Mutating a nanobody against a SnoaL-like domain-containing protein

Target, a SnoaL-like domain-containing protein: MTKKEALSFIKEMYEEVLTKFNIEKVETYFSPEYQQVTDGEVSTLDEFKKHLSTLKGLTKQLEIPAFHDVLFEEETQQGCFRYTVHVELANGDRGFIDVMALFTLLDGKIIRCDELTRAHEKHETFEQLGHIS

Starting nanobody, numbered sequentially along its chain: QVQLQESGGGLVQAGGSLRLSCAASGRSISDDLMAWFRQTPGKEREFVAAISWDERLTLYADSVKGRLTISRGNAKNTVSLQMNVLKPDDTAVYYCAAKDPNSDESYNYWGQGTQVTVSS

The two are predicted to dock like this:
């Protein structure tokens, strides 16, 4: 993918999969061999789907209003996205989580994501949202 | 398909305790997100508590935090709500809910509810 194509593809993925929680769309963007590493925890595609399902049930709303920094290297097919997730939980608690995510593309799909997360404020739930599986 | 059945409701004096149970049949709920909701007449259904499939995360409504405890017994295919220091404001019909990890819907299975009444 070119940089322009890859950025559009990953932003579309975030909208459909994370913001809209269209779990049926996961395999449109992600390889069957997908591995996610979030704060050192490794997940398969199936575990990632369980994570999304859990997030959907625990949140009233999840948004990414803007991407702060976006980089893409065409030779390695790697994209780095830095952003803040705005979350309202099912109990009404609201919070912000900073994310830095490194995507690797292969054959027009996401095969790997390495990400680091940090909740803005100390909160048991927001600090754990990236680790639910 | 899963069917959920609540039990353990009843009348209790303020400051008392009850334990609600939700039995699931038709399939295992070991992969589901499980939750309790409650509803009083004329109001919308209110979130009470949830527990992730792996039990690593629990979430509580602020109004019940520290008094109610959600737990699950995957071997018995159940979820429970321990209710302590009950208040008249806790009076409601309590519903057990399940979210299938393979569904795009939020909570897609619901029990019929059990009445909890807290007298002053």
């Amino acid at each position: 993918m070119t940089k322009k194509e890859a950025l559009s593809f990953i932003k579309e993925m975030y909208e459909e999969v994370l913001t809209k929680f269209n779990i049926e769309k996961v395999e449109t963007y992600f390889s069957p061999e997908y591995q996610q590493v979030t704060d050192g925890e490794v997940s398969t595609l199936d575990e990632f789907k369980k994570h999304l399902s859990t997030l959907k049930g625990l949140t009233k709303q999840l948004e990414i209003p803007a991407f702060h920094d976006v980089l893409f290297e065409e030779e390695t097919q790697q994209g780095c996205f830095r952003y803040t997730v705005h979350v309202e939980l099912a109990n009404g608690d609201r919070g912000f989580i900073d994310v830095m995510a490194l995507f690797t593309l292969l054959d027009g799909k996401i095969i790997r994501c390495d990400e680091l997360t940090r909740a803005h404020e100390k909160h048991e739930t927001f600090e754990q949202l990236g680790h639910i599986s | 398909q899963v069917q959920l059945q609540e039990s353990g409701g009843g009348l209790v004096q303020a400051g008392g305790s009850l334990r609600l149970s939700c039995a699931a049949s038709g399939r295992s709920i070991s992969d589901d997100l499980m939750a309790w909701f409650r509803q009083t007449p004329g109001k919308e259904r209110e979130f009470v508590a949830a527990i992730s499939w792996d039990e690593r995360l629990t979430l509580y409504a602020d109004s019940v935090k520290g008094r109610l405890t959600i737990s699950r017994g995957n071997a018995k295919n159940t979820v429970s709500l321990q209710m302590n220091v009950l208040k008249p404001d806790d009076t409601a019909v309590y519903y057990c809910a399940a979210k299938d990890p393979n569904s795009d819907e939020s909570y897609n299975y619901w029990g019929q509810g059990t009445q909890v009444t807290v007298s002053s």

All structures and changes in binding described here are computed predictions, not measurements.

1. With the starting nanobody as the template, what does L57I/D104N do in CDR2 and CDR3? Result: The mutant ranks better and becomes the template. Binder D104 sat near the like charge of target E24. N104 plausibly relieves that repulsion while keeping hydrogen bonds to target I23 and K56. Binder I57 still touches target L58 and Q128, though not I132. The two mutations' shares cannot be separated.

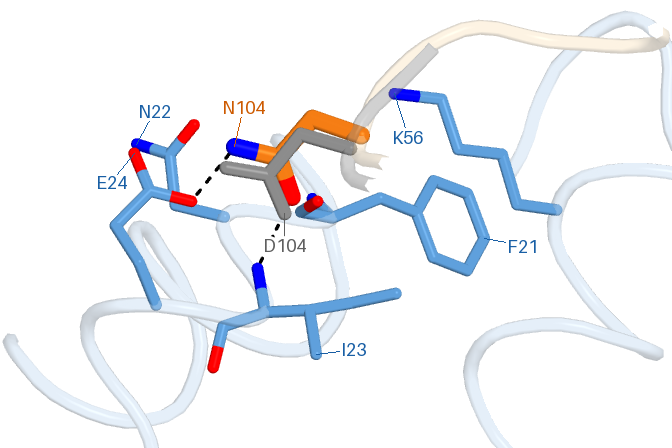
D104N beside target N22, I23, E24 and K56, with the old side chain gray, the new one orange and target residues blue. In every panel, a dashed line is a polar contact in that particular model; the text follows the consensus of the predictions, so the two can differ.

2. How does L59N/Y107W, in CDR2 and CDR3, compare? Result: Predicted affinity decreases, so the template stays. Binder L59 lay against target L58, L89, N91 and T125, whereas the polar N59 reaches only T125, with a hydrogen bond. W107 loses the tyrosine's hydrogen bond to the backbone of target G57. Either loss could account for the drop.

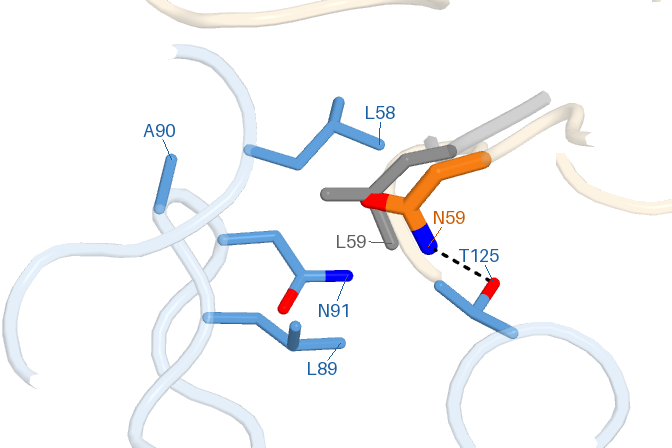
L59N with target L58, L89, N91 and T125.

3. What comes of D31E/W53D, in CDR1 and CDR2? Result: The ranking is about the same, and the template is kept. Binder E31 still touches target K50 but loses the salt bridge, while D53 forms one to the same lysine in place of tryptophan's contact with target S133. The two changes may cancel out.

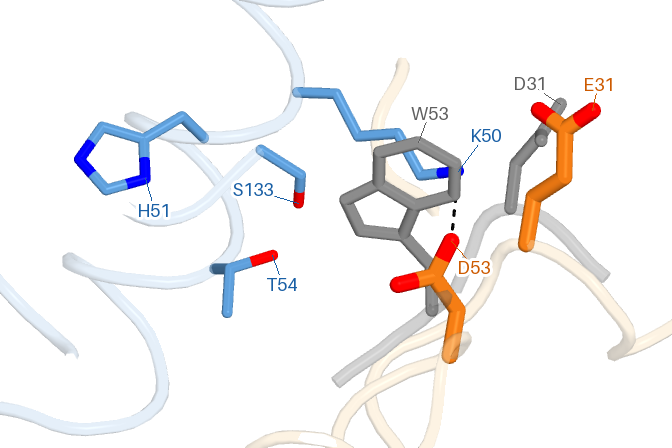
W53D and D31E with target K50, H51, T54 and S133.

4. What happens with I57L/L59F, both in CDR2? Result: This mutant ranks far worse and is dropped. Binder L57 trades target Q128 for I132, and F59 keeps the leucine's partners. Elsewhere, binder L33 loses target L58, and framework F47 loses target A90 and N91. The ring may disturb its neighbors, but the contacts do not clearly explain so large a fall.

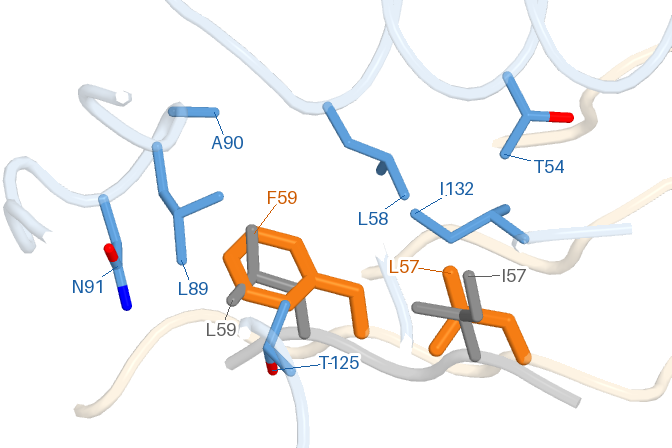
L59F and I57L with target L58, L89, N91, T125 and I132.

5. How does D31Q/L59R, in CDR1 and CDR2, fare? Result: Predicted affinity falls sharply, and the template stands. No reliable binding arrangement emerges, so the new contacts are unknown. Neutral Q31 cannot keep the salt bridge to target K50, and R59 would bring a charge to the greasy patch at target L58 and L89, a likely penalty.

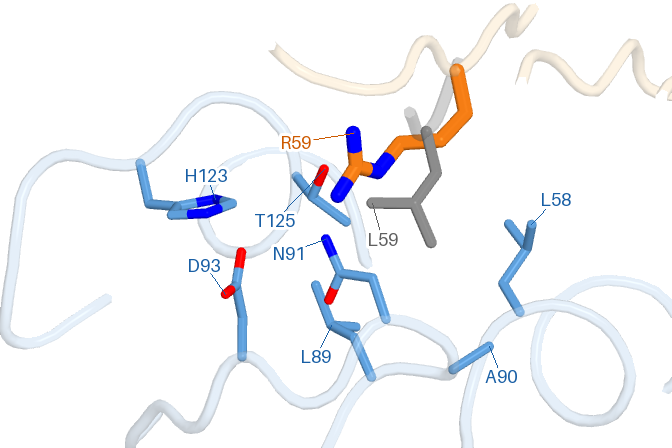
L59R with target L58, L89, N91, D93 and T125.

6. What is the effect of R56E/L59I in CDR2? Result: The mutant ranks far below the template and is set aside. Reversing the charge at binder position 56 removes the salt bridge to target E41, leaving a glancing contact with target Q128. I59 touches the same residues as leucine did. The charge reversal is the more obvious suspect, although isoleucine's branching may also matter.

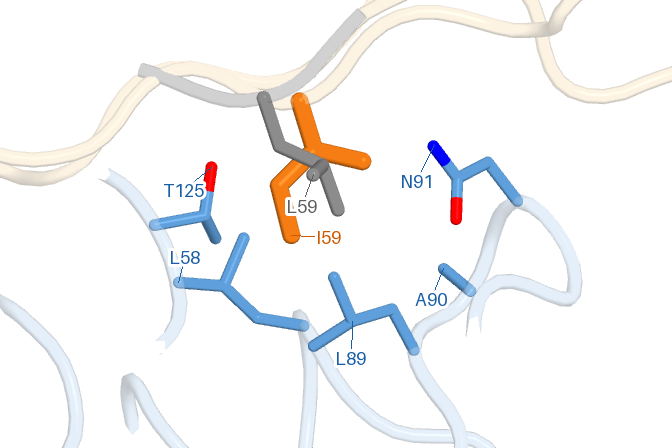
L59I with target L58, L89, N91 and T125.

7. What does N102Y/S106L do in CDR3? Result: Predicted affinity increases, and both mutations enter the template. Binder N102 had no stable partner, but Y102 lies against target D46 and K49 and hydrogen-bonds to D46. L106 rests on target K56, which serine only grazed. Lysine's long hydrocarbon stem suits rings and aliphatic groups, so both mutations probably add useful buried surface.

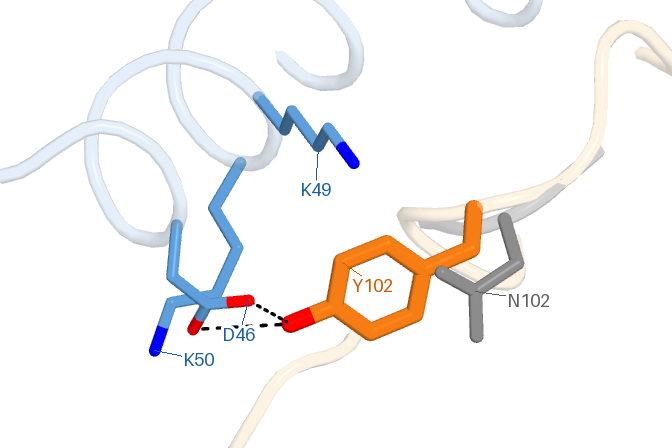
N102Y with target D46, K49 and K50.

8. How does L33K/R56D, in CDR1 and CDR2, compare? Result: It ranks far worse, leaving the template unchanged. The complex cannot be placed with confidence. Binder L33 covered the uncharged target helix face at T54, G57 and L58, where burying a lysine would probably be costly. D56 also replaces the positive partner of target E41 with a like charge.

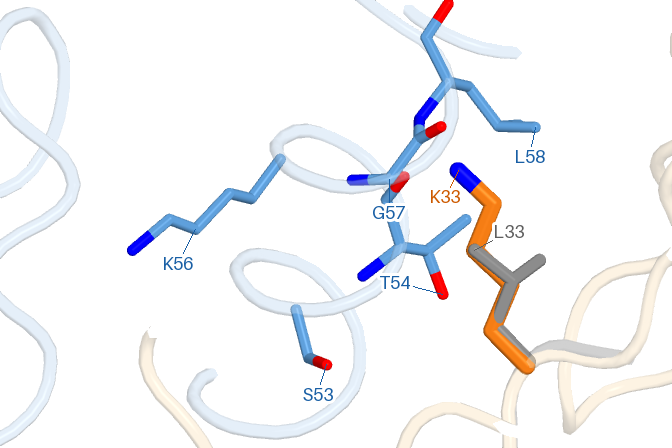
L33K, laid onto the template's pose, with target T54, G57 and L58.

9. What follows from L33Q/N104D, in CDR1 and CDR3? Result: A large decrease in predicted affinity rules this mutant out. Binder Q33 hydrogen-bonds to the backbone of target G57 but loses leucine's contact with T54. D104 gains a salt bridge to target K56, yet gives up hydrogen bonds to target I23 and E24 and puts a negative charge beside E24. The new polar contacts apparently do not repay the losses.

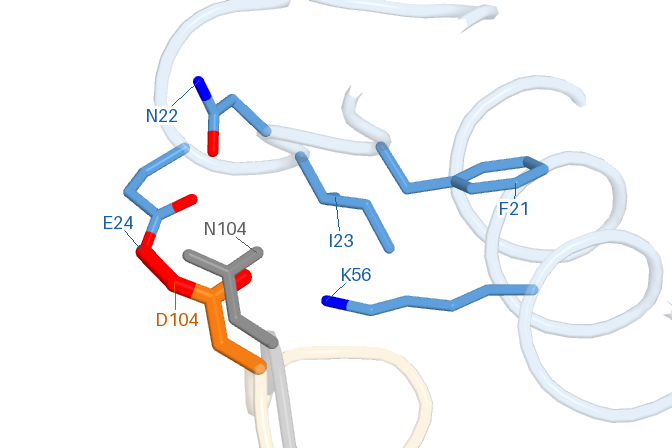
N104D with target I23, E24 and K56.

10. What about L59V/P101W, in CDR2 and CDR3? Result: The mutant ranks worse and is not kept. The shorter binder V59 holds target L58 and N91 but misses L89, A90 and T125. W101 extends proline's contact with target K50 to D46 and K49, while neighboring binder Y102 loses its hydrogen bond to D46. The tryptophan may simply compete for surface already in use.

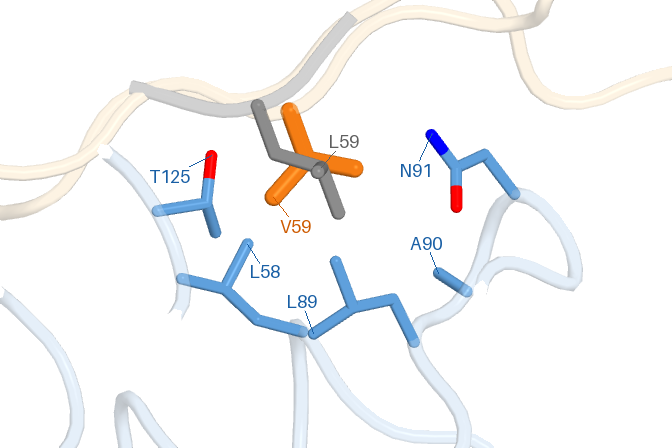
L59V with target L58, L89, A90, N91 and T125.

11. How does L59P/P101V, in the same loops, fare? Result: Predicted affinity decreases steeply, so the template remains. Binder P59 touches only target L58, and the backbone hydrogen bonds from binder R56 to target Q128 and binder T58 to target T125 disappear. Proline may distort this stretch of CDR2. V101 adds contact with target S53, evidently without compensating.

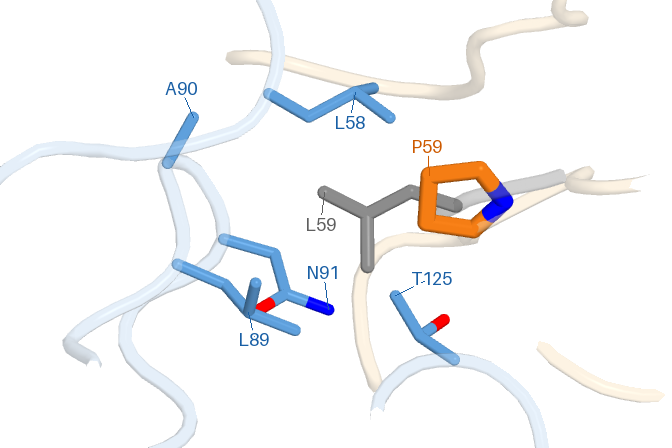
L59P with target L58, L89, N91 and T125.

12. What does R56K/N104R do in CDR2 and CDR3? Result: Predicted affinity is essentially unchanged, and the template is retained. Binder K56 preserves both the salt bridge to target E41 and the backbone bond to Q128. R104 loses the hydrogen bonds to target I23 and E24 but keeps its backbone bond to target K56. Those lost bonds may matter less than avoiding a negative charge here.

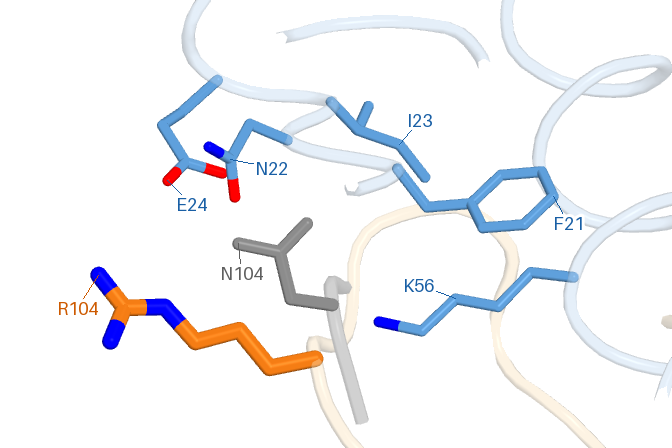
N104R with target I23, E24 and K56.

13. What comes of P101R/Y107W, both in CDR3? Result: The mutant ranks far worse and is discarded. Binder R101 forms a salt bridge to target D46 but also sits near the positive target K50. W107 makes fuller contact with target G57, while CDR2 loses its backbone bonds to target Q128 and T125. Repulsion or the loss of proline's rigidity could shift the fit.

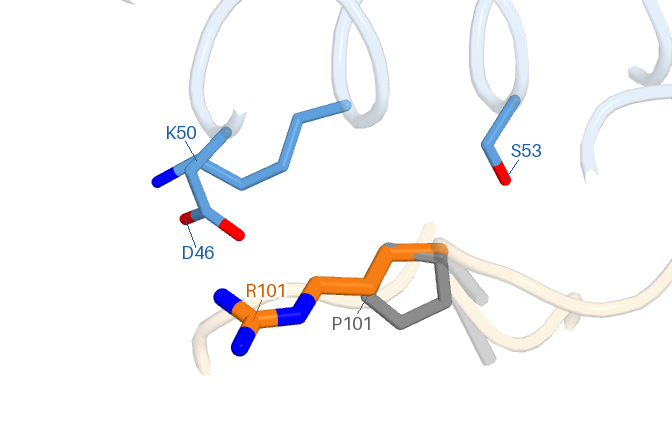
P101R with target D46, K50 and S53.

14. How does I57Y/Y102N, in CDR2 and CDR3, compare? Result: Predicted affinity drops greatly, and the template holds. Binder Y57 keeps target Q128 and I132 but loses L58 and L129, and the CDR2 backbone bonds to Q128 and T125 vanish. N102 gives up tyrosine's hold on target D46 and K49. Both mutations remove hydrophobic contact, so both may contribute.

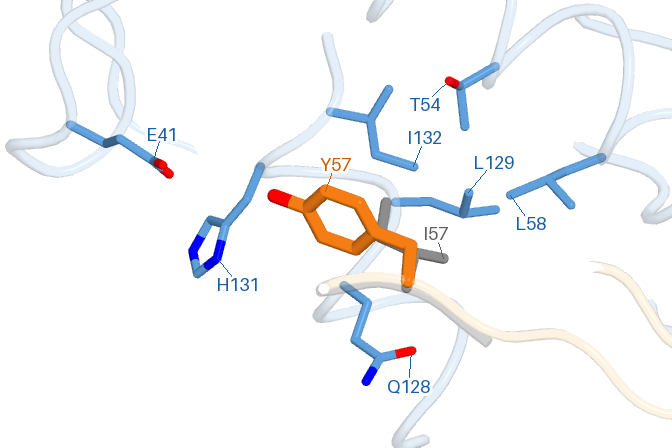
I57Y with target L58, Q128, L129 and I132.

15. What is the effect of L59Y/K99Q, in CDR2 and CDR3? Result: This mutant ranks better and becomes the template. Binder Y59 keeps most of leucine's partners and adds a hydrogen bond to target N91, which phenylalanine's side chain could not offer. Q99 bonds to both the side chain and backbone of target S53, and removes a positive charge from beside target K56. Either mutation could supply the gain, despite some lost contact with target L58 elsewhere.

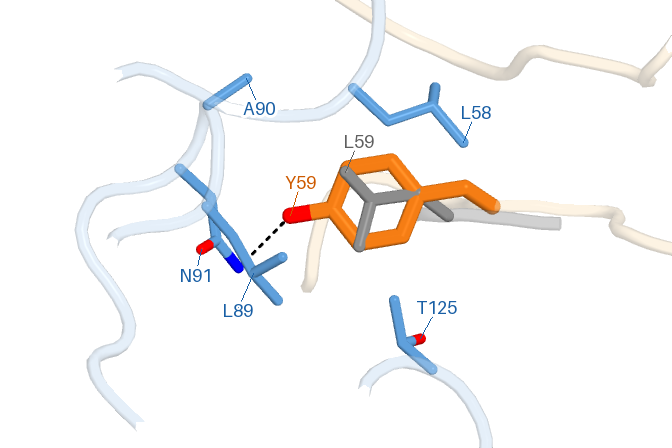
L59Y with target L58, L89, N91 and T125.

16. What happens with N104E/E105Y in CDR3? Result: Predicted affinity decreases, and the template is kept. Binder E104 loses the hydrogen bond to the backbone of target I23 and brings a negative charge near target E24, much as aspartate did. Position 105 only brushes target K56 with either side chain, so position 104 is the likelier cause.

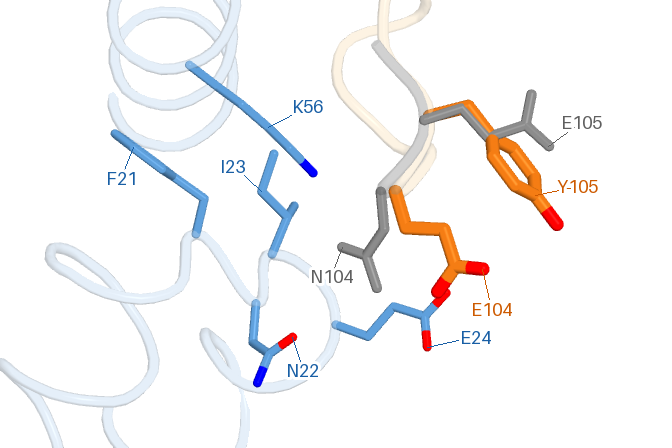
N104E and E105Y with target I23, E24 and K56.

The best design carries L57I/L59Y/K99Q/N102Y/D104N/S106L and ranks far better than the start, with a confidently predicted interface.

Final nanobody: QVQLQESGGGLVQAGGSLRLSCAASGRSISDDLMAWFRQTPGKEREFVAAISWDERITYYADSVKGRLTISRGNAKNTVSLQMNVLKPDDTAVYYCAAQDPYSNELYNYWGQGTQVTVSS

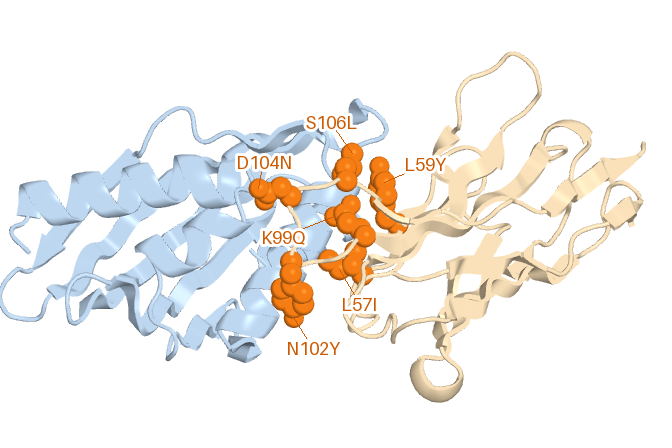
The whole final complex, with the target pale blue, the binder pale orange and side chains that differ from the start as orange spheres.

What does this target want from a binder? Because mutations came in pairs, each preference is an inference. Along the target helix running from D46 to L58, the predictions favor hydrophobic cover with well-placed hydrogen bonds: binder L33 over T54 and G57, Y102 on D46 and K49, L106 on K56, Q99 at S53 and Y107 at the G57 backbone. They also favor keeping binder P101 and an acidic partner for target K50, such as D31.

In CDR2, they favor isoleucine at 57 against target Q128 and I132, and tyrosine at 59, which covers target L58 and L89 and bonds to N91. Binder position 56 does best with a positive side chain, although its salt bridge to target E41 is absent from the final model. Asparagine suits binder position 104, and arginine appears tolerated.

The predictions argue against acids at binder positions 56 and 104, polar or charged residues at 33, bulky residues at 101, tryptophan at 107, and shorter side chains, proline or arginine at 59.